# Swapping antibody side chains against holo-[acyl-carrier-protein] synthase

The target is holo-[acyl-carrier-protein] synthase from Treponema, possibly just one domain of it.

Target sequence: MVLGIGVDIVKVQRFNSWIQNRKLVERFFSAEEVKILDSKVGVAQSLAARFAAKEAFGKALGTGIRNFELKEVEVKKDSLGKPFLQVSGAAKKLCETVGVEKIHLSISHEKEYAVAFIVLETA

The binder is an antibody Fv. Starting sequences: VH: EVQLQQSGAELVKPGASVKLSCTASGFTSINSLIHWVKQRPEQGLEWIGRIDLNDGDIKYDPKFQGKATITADTSSNAAYLQLSSLTSEDTAVYFCARAGSGGFYWGQGTLVTVSS VL: DIVLTQSPASLAVSLGQRATISCRASESVDLGRFKALHWYQQKPGQPPKLLIYRASNLASGIPTRFSGSGSRTDFTLTINPVEADDVATYYCQQQRGFPLAFGGGTKLEIK

This is the structural model for those sequences.
């Protein structure tokens, strides 16, 4: 059963200034995700896509970001390169409280925009 | 469907320790939290704490700190509740539980009897 | 800590009548659009069984004569009509904040 859905669209250019501000990235991205800053290609686009996914997750829950930090919502890739979310800390507690059993993520991006779509499933 | 299997009843002496187990099956990648709840005979339910089987994160009700120790074995999807320095107040059924649709799904419970 | 106060502690109801059980929280258990309050039925010798989750949602396999309502601090479980199988103790539970907490329980009996 669908518990909630969320969508977010983000301009890639918003993250051009973030590349040079590691402290800012560390506020919203997990330690594993921060390693994107060490890449020389597509950094702003990758940050934008992941940020959109984190925001869409919060919208899908409908509990507000105040109850967890965005870095607790990590975008990972499976063996086929498909992005998925892994939650920890307060975000995981919220998922338990509201009964989230599966998180579906889809990301689309172009040069100027990234969009993320989240579907939360319960039993 | 998530299913929880608890270890069998225990009869123990005052001052001893006991370790109870709870094995979970039917996990999803998100649903990895196991809770422990105490119920004394003819009494209500008391939340002891919970553990995340993925990363070992633990929360306790402060009144059980020093009495209860919650651990996990991620390779076997098992959580453990150790009770130390047992007294008659520790005689109870101990449940493990997981959240499903936002409420708890419970194991069958393990009776611990502390008797001299 | 969030304290849950159930009332009454015990309740005797005739078959076919309505039973109403109250649960009051010391602070709001609302979590945005979600109400982190659940109801359980427990019969002697059995684990608790989920009846109502998130204040008003009927758990799978639970008869529609059970219903829940409320928000923030005041919640109600209603059984209408009461049947013989409903003899049990009923608990509310909050999942909003640590430590998680249960109400003191309400024993339901048939008159």
């Amino acid at each position: 059963m669908v518990l909630g859905i969320g969508v977010d669209i983000v301009k890639v250019q918003r993250f051009n200034s973030w590349i040079q501000n590691r402290k800012l990235v560390e506020r919203f991205f997990s330690a594993e995700e921060v390693k994107i800053l060490d890449s020389k290609v597509g950094v702003a686009q990758s940050l934008a896509a992941r940020f959109a996914a984190k925001e869409a997750f919060g919208k899908a829950l409908g509990t507000g970001i105040r109850n967890f930090e965005l870095k607790e919502v990590e975008v990972k890739k499976d063996s086929l390169g498909k992005p998925f979310l892994q939650v920890s800390g307060a975000a995981k507690k919220l998922c338990e409280t509201v009964g989230v059993e599966k998180i579906h993520l889809s990301i689309s991006h172009e040069k100027e925009y990234a969009v993320a779509f989240i579907v939360l499933e319960t039993a | 469907e998530v299913q929880l299997q608890q270890s069998g009843a225990e009869l123990v002496k005052p001052g001893a320790s006991v370790k109870l187990s709870c094995t979970a099956s039917g996990f999803t990648s998100i649903n990895s939290l196991i809770h422990w709840v105490k119920q004394r005979p003819e009494q209500g339910l008391e939340w002891i704490g919970r553990i995340d089987l993925n990363d070992g994160d633990i929360k306790y009700d402060p009144k059980f700190q020093g009495k209860a120790t919650i651990t996990a074995d991620t390779s076997s999807n098992a959580a453990y509740l150790q009770l130390s320095s047992l007294t008659s107040e520790d005689t109870a059924v101990y449940f493990c539980a997981r959240a499903g649709s936002g409420g708890f799904y419970w194991g069958q419970g393990t009776l611990v009897t502390v008797s001299s | 800590d969030i304290v849950l106060t159930q009332s009454p502690a015990s309740l005797a109801v005739s078959l076919g009548q309505r039973a109403t059980i109250s649960c009051r929280a010391s602070e709001s258990v609302d979590l945005g659009r979600f109400k982190a309050l659940h109801w359980y039925q427990q019969k002697p010798g059995q684990p608790p069984k989920l009846l109502i989750y998130r204040a008003s949602n009927l758990a799978s396999g639970i008869p529609t004569r059970f219903s829940g309502s409320g928000s923030r601090t005041d919640f109600t479980l209603t059984i209408n009509p009461v049947e013989a199988d409903d003899v049990a103790t009923y608990y509310c539970q909050q999942q909003r904040g640590f430590p998680l907490a249960f109400g003191g329980g309400t024993k339901l009996e048939i008159k």

The site centres on the target's K92–V98 helix and the following stretch to I103, with L3, L61–T63 and A123 nearby. Numbering is sequential along each chain. Binder residues are marked heavy or light, and unmarked residues are the target's.

All structures and binding effects here come from computation, not measurement. Each mutant is built on and compared with the incumbent, the best design so far.

## 1. Light L31I + light F98M

Problem: Light L31 (CDR-L1) packs against L94 and T97, and light F98 (CDR-L3) against K93. Is the prediction a gain, a loss or a wash?

Solution: A wash, so the starting design stays. The isoleucine touches T63 and L94, and the methionine still meets K93. Both swaps keep hydrophobic character, which probably makes them tolerable.

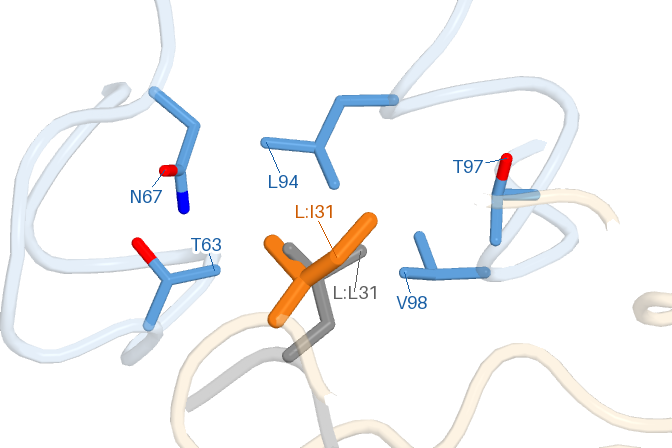
Light L31I near T63, L94 and T97, with the old side chain gray, the new one orange and target residues blue. Throughout, dashed lines are the polar contacts of just the one model drawn; the discussion ignores those that don't recur across predictions.

## 2. Heavy G102M + light R33S

Problem: Heavy G102 (CDR-H3) grazes E96–G99, and light R33 (CDR-L1) hydrogen-bonds to the backbone of L3, A60 and L61. Does this mutant enhance predicted binding?

Solution: No, it reduces it sharply and is dropped. No reliable pose emerges. Serine may be too short for those bonds, or methionine may crowd the glycine's space.

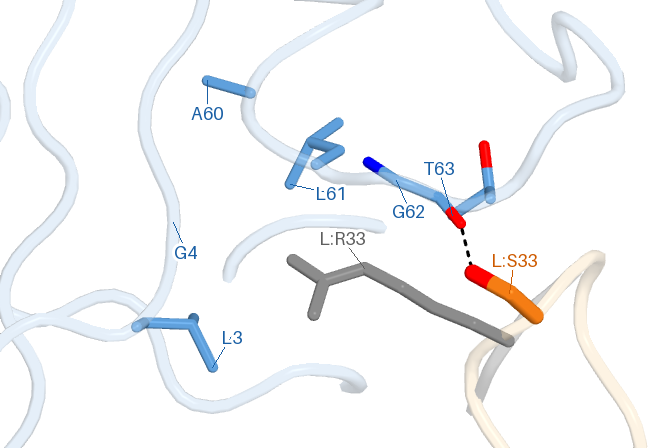
Light R33S near L3, A60 and L61.

## 3. Light R96L

Problem: Light R96 (CDR-L3) hydrogen-bonds to K93 through its backbone. What is the expected binding outcome?

Solution: Likely much improved, and this becomes the incumbent. Leucine keeps the backbone bond, while light Q95 gains one to K93 and heavy S101 one to E101. Removing a positive charge near K93 plausibly eases repulsion.

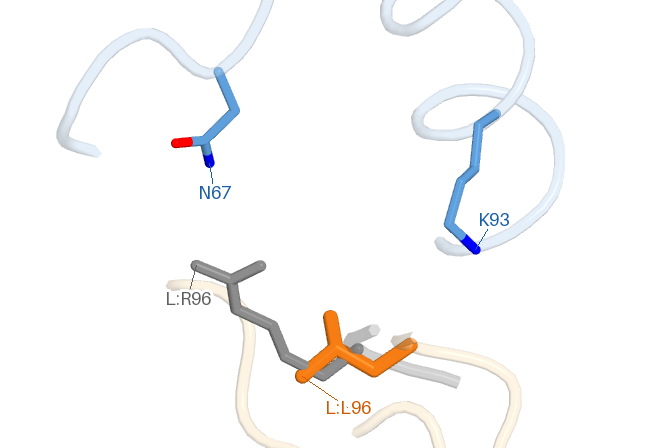
Light R96L near N67 and K93.

## 4. Heavy D52E + light L31N

Problem: Heavy D52 (CDR-H2) forms a salt bridge with K92, and light L31 rests on T63 and L94. Predicted gain, loss or wash?

Solution: A large loss, so the incumbent stands. The complex cannot be modelled with confidence. The longer acid may misplace the bridge, or polar asparagine may suit L94 poorly.

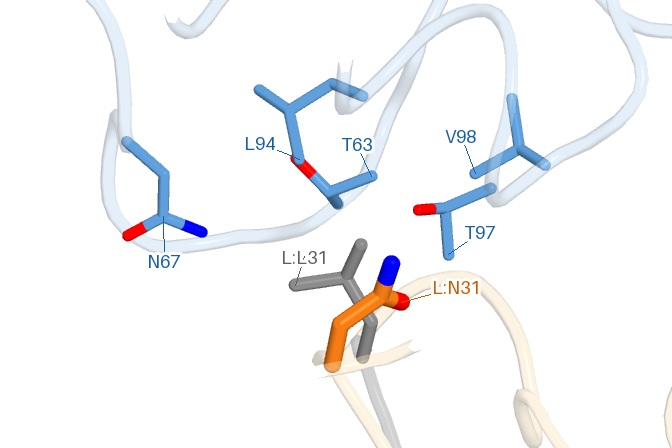
Light L31N, laid onto the earlier pose, near T63, L94 and T97.

## 5. Light G32T + light G97Y

Problem: Light G32 (CDR-L1) only brushes T63, as light G97 (CDR-L3) does K93. Is binding predicted to strengthen?

Solution: No, it is about unaltered, and neither swap is kept. Threonine packs against G62 and T63, but light F34 loses T63, so the changes may cancel. The tyrosine hardly reaches K93.

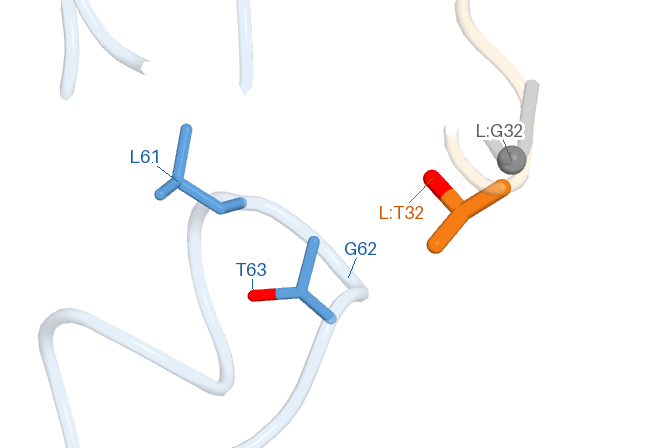
Light G32T near L61, G62 and T63.

## 6. Heavy I30F

Problem: Heavy I30 (CDR-H1) lies against the strand residues E101 and I103. How is binding expected to compare?

Solution: Likely much impaired, so isoleucine stays. Phenylalanine keeps both neighbours and adds V87, C95 and V100. These contacts do not explain the loss, though the rigid ring may be too bulky for the space.

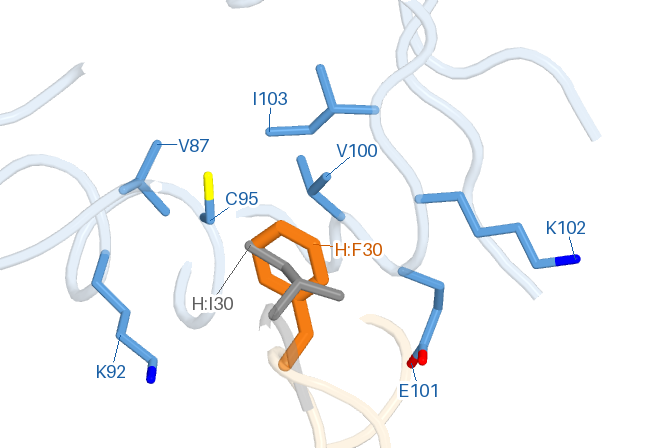
Heavy I30F among V87, C95, V100, E101 and I103.

## 7. Heavy S101K + light G32I

Problem: The backbone of heavy S101 (CDR-H3) bonds to E101, and light G32 skims T63. Computed gain, loss or wash?

Solution: A loss, and the mutant is set aside. Lysine meets A123 but gives up the E101 bond. Isoleucine takes over T63 from light L31 and light F34, and the latter also loses L3. Crowding in CDR-L1 is one possible cause.

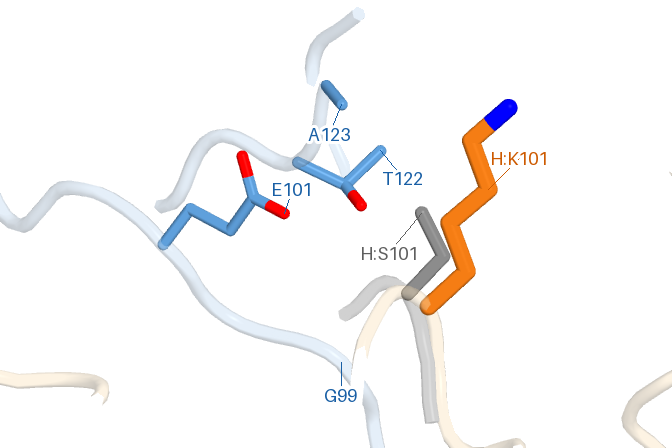
Heavy S101K near E101, T122 and A123.

## 8. Light G32Y + light G97P

Problem: These glycines sit at the fringes of T63 and K93, respectively. Does replacing them enhance predicted binding?

Solution: No, it falls steeply, and both glycines stay. No dependable pose is found. Tyrosine may not fit beside T63, or proline may distort CDR-L3 by restricting its backbone.

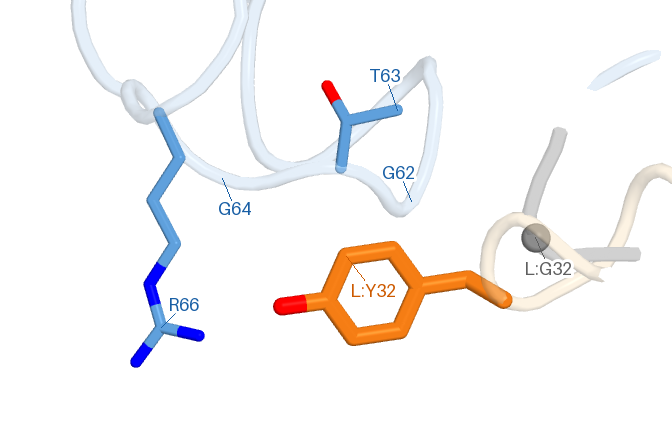
Light G32Y near G62, T63 and R66.

## 9. Heavy L33Y + heavy S101R

Problem: Heavy L33 (CDR-H1) packs against K92 and E96, and heavy S101 has its backbone bond to E101. What outcome is expected?

Solution: Likely improved, and both swaps carry forward. Tyrosine covers the same two residues, perhaps better with its broad ring. Arginine reaches A123, but so does lysine in mutant 7, so that contact alone does not ensure a gain. Neither swap can claim sole credit.

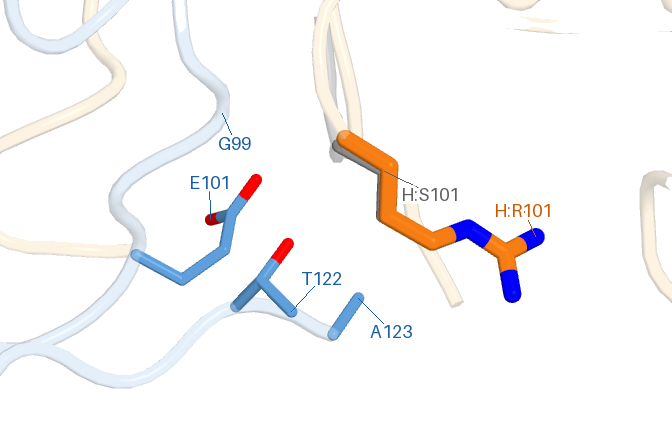
Heavy S101R near E101, T122 and A123.

## 10. Heavy A99H + light Q95A

Problem: Heavy A99 (CDR-H3) sits against E96, and light Q95 (CDR-L3) bonds to T97 through its backbone. Predicted gain, loss or wash?

Solution: A loss, leaving the incumbent in place. Histidine adds a hydrogen bond to the E96 backbone, and the new alanine's backbone bonds to K93 and T97. The contacts leave the decline unexplained.

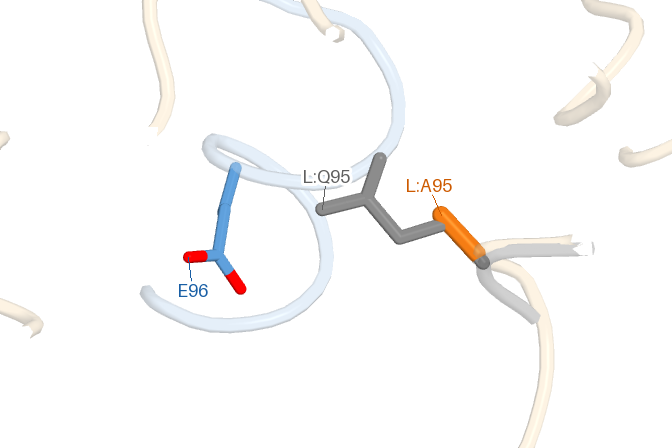
Light Q95A near E96.

## 11. Heavy I30E

Problem: Heavy I30 now nestles among C95, V100, K102 and I103. Does glutamate here enhance modelled binding?

Solution: No, it greatly reduces it and is rejected. Glutamate only grazes E101. Heavy S32 loses its hydrogen bond to K92, and heavy H35 its bond to E96. New salt bridges from heavy R50 and heavy D55 do not compensate. A charge probably cannot settle into this largely hydrophobic patch.

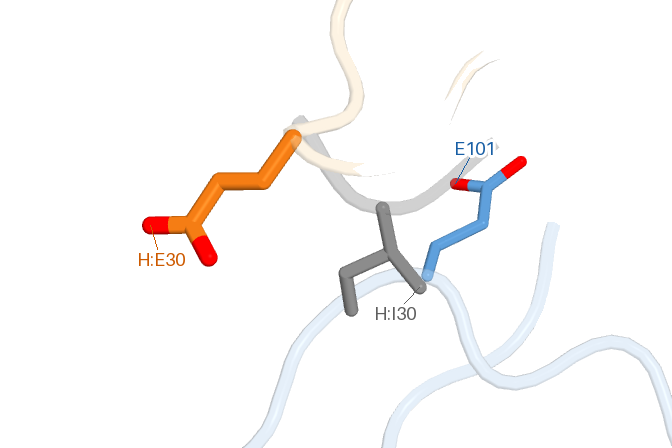
Heavy I30E near E101, with the old binder laid onto the new pose.

## 12. Heavy Y33A + heavy R101S

Problem: Heavy Y33 covers K92 and E96, and heavy R101 touches A123. What is expected relative to the incumbent?

Solution: Likely impaired binding, so both residues stay. The short replacements scarcely reach the target, and heavy A99 loses E96. Lost packing is the probable cost, although the two swaps cannot be separated.

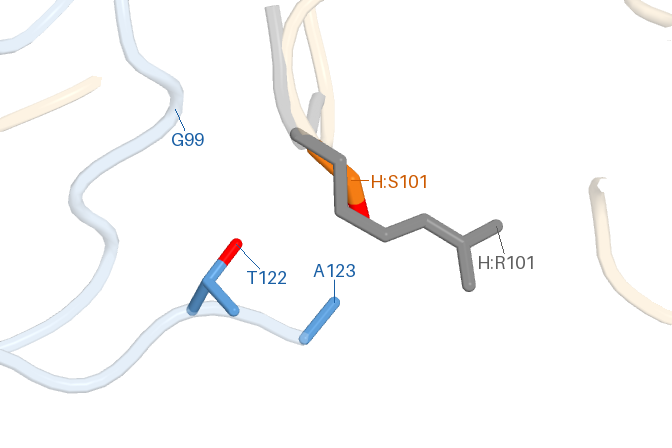
Heavy R101S near G99, T122 and A123.

## 13. Heavy T28D + light F98D

Problem: Heavy T28 (CDR-H1) makes only glancing contact with E101, and light F98 leans on K93. Computed gain, loss or wash?

Solution: A gain, and the pair joins the incumbent. Heavy D28 forms a salt bridge with K102, and heavy S29 gains a hydrogen bond to E101. Light D98 packs against K93 without a salt bridge. Acids beside these lysines plausibly improve the charge match, but either swap could be responsible.

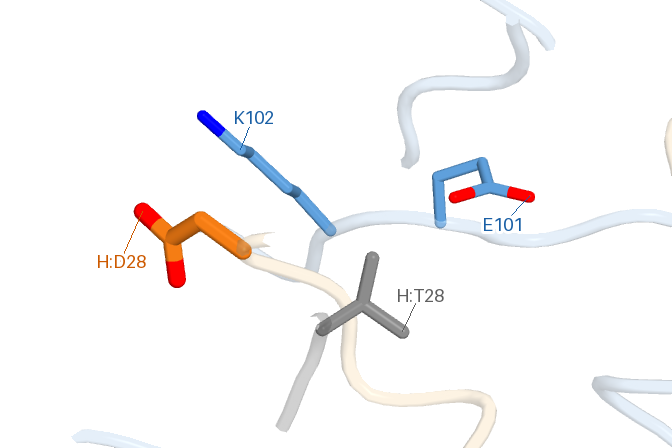
Heavy T28D near E101 and K102.

## 14. Heavy S32W + heavy D52T

Problem: Heavy S32 (CDR-H1) hydrogen-bonds to K92, and heavy D52 pairs with its charge. Does this mutant enhance predicted binding?

Solution: No, it reduces it and is discarded. Tryptophan finds no lasting contact, and threonine merely packs against K92. Heavy D55 picks up a salt bridge to K92, and light D98 one to K93, yet the original polar pair appears to serve better.

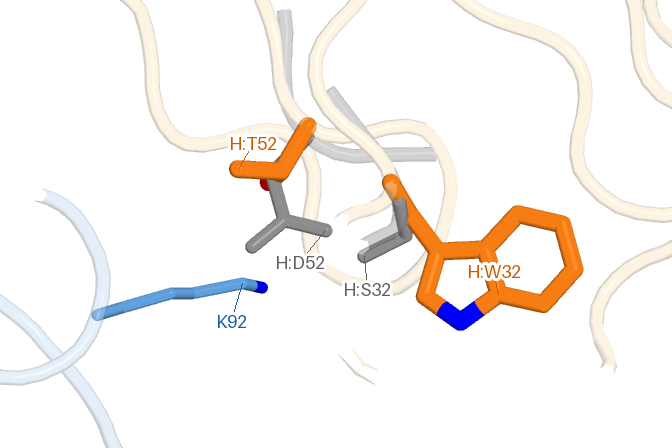
Heavy S32W + heavy D52T near K92.

## 15. Light L31K + light G32F

Problem: Light L31 touches T63 and L94, and light G32 now shares a backbone-to-backbone hydrogen bond with T63. What is the expected outcome?

Solution: Likely much impaired, so the incumbent holds. Lysine leaves its patch to bond with N67, and phenylalanine packs on T63 without the backbone bond. Heavy S29 and heavy R98 both lose E101. The CDR-L1 changes may shift the fit across the interface.

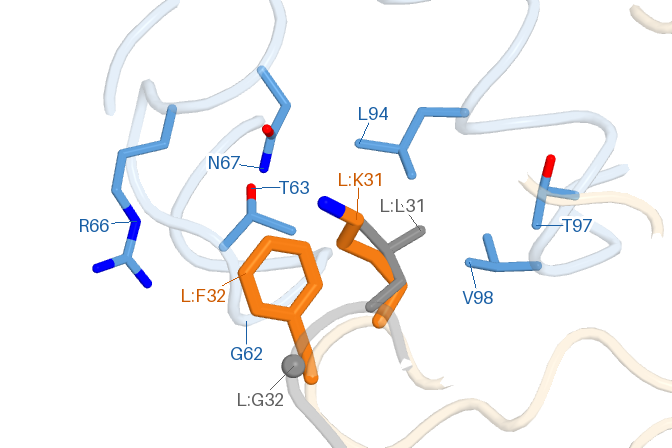
Light L31K + light G32F near T63, N67 and L94.

## 16. Heavy N31L + heavy G100I

Problem: Heavy N31 (CDR-H1) brushes E96 and V100, and heavy G100 (CDR-H3) brushes E96 and G99. Predicted gain, loss or wash?

Solution: A wash, and neither swap is kept. Leucine packs against C95, E96 and V100, while isoleucine hardly touches E101 and A123. Heavy R50 comes close to the like-charged K93, possibly offsetting the extra packing.

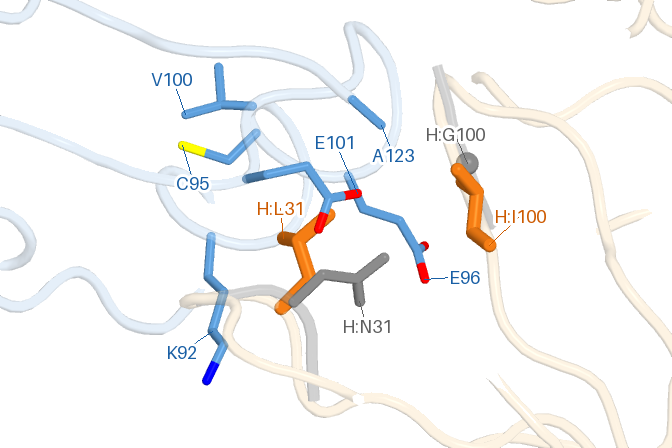
Heavy N31L + heavy G100I near C95, E96, V100 and E101.

## The final design

Mutant 13 is the overall best, carrying heavy T28D + L33Y + S101R and light R96L + F98D. It is predicted to bind far better than the start, with a confidently modelled interface.

Final sequences: VH: EVQLQQSGAELVKPGASVKLSCTASGFDSINSYIHWVKQRPEQGLEWIGRIDLNDGDIKYDPKFQGKATITADTSSNAAYLQLSSLTSEDTAVYFCARAGRGGFYWGQGTLVTVSS VL: DIVLTQSPASLAVSLGQRATISCRASESVDLGRFKALHWYQQKPGQPPKLLIYRASNLASGIPTRFSGSGSRTDFTLTINPVEADDVATYYCQQQLGDPLAFGGGTKLEIK

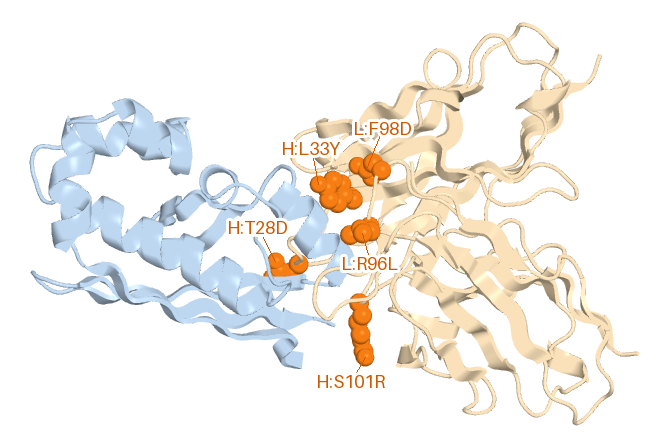
The whole final complex, with the target pale blue, the binder pale orange and side chains that differ from the start as orange spheres.

## What this target wants

The predictions favor isoleucine at heavy 30, against C95, V100 and I103. An aromatic ring or an acid there is costly. At light 96, near K93, they strongly favor leucine over arginine.

The remaining preferences rest on paired swaps and are less certain. Better designs meet the target's lysines with aspartates: heavy 52 at K92, heavy 28 at K102 and light 98 at K93. They surround K92 and E96 with heavy S32, Y33, H35 and A99, and reach A123 with heavy R101. They also keep leucine or isoleucine at light 31 beside L94, and glycine or threonine at light 32 beside T63.

The predictions argue against polar residues at light 31, bulky ones at light 32 and replacing heavy D52. Extra contacts alone are no sign of a better design.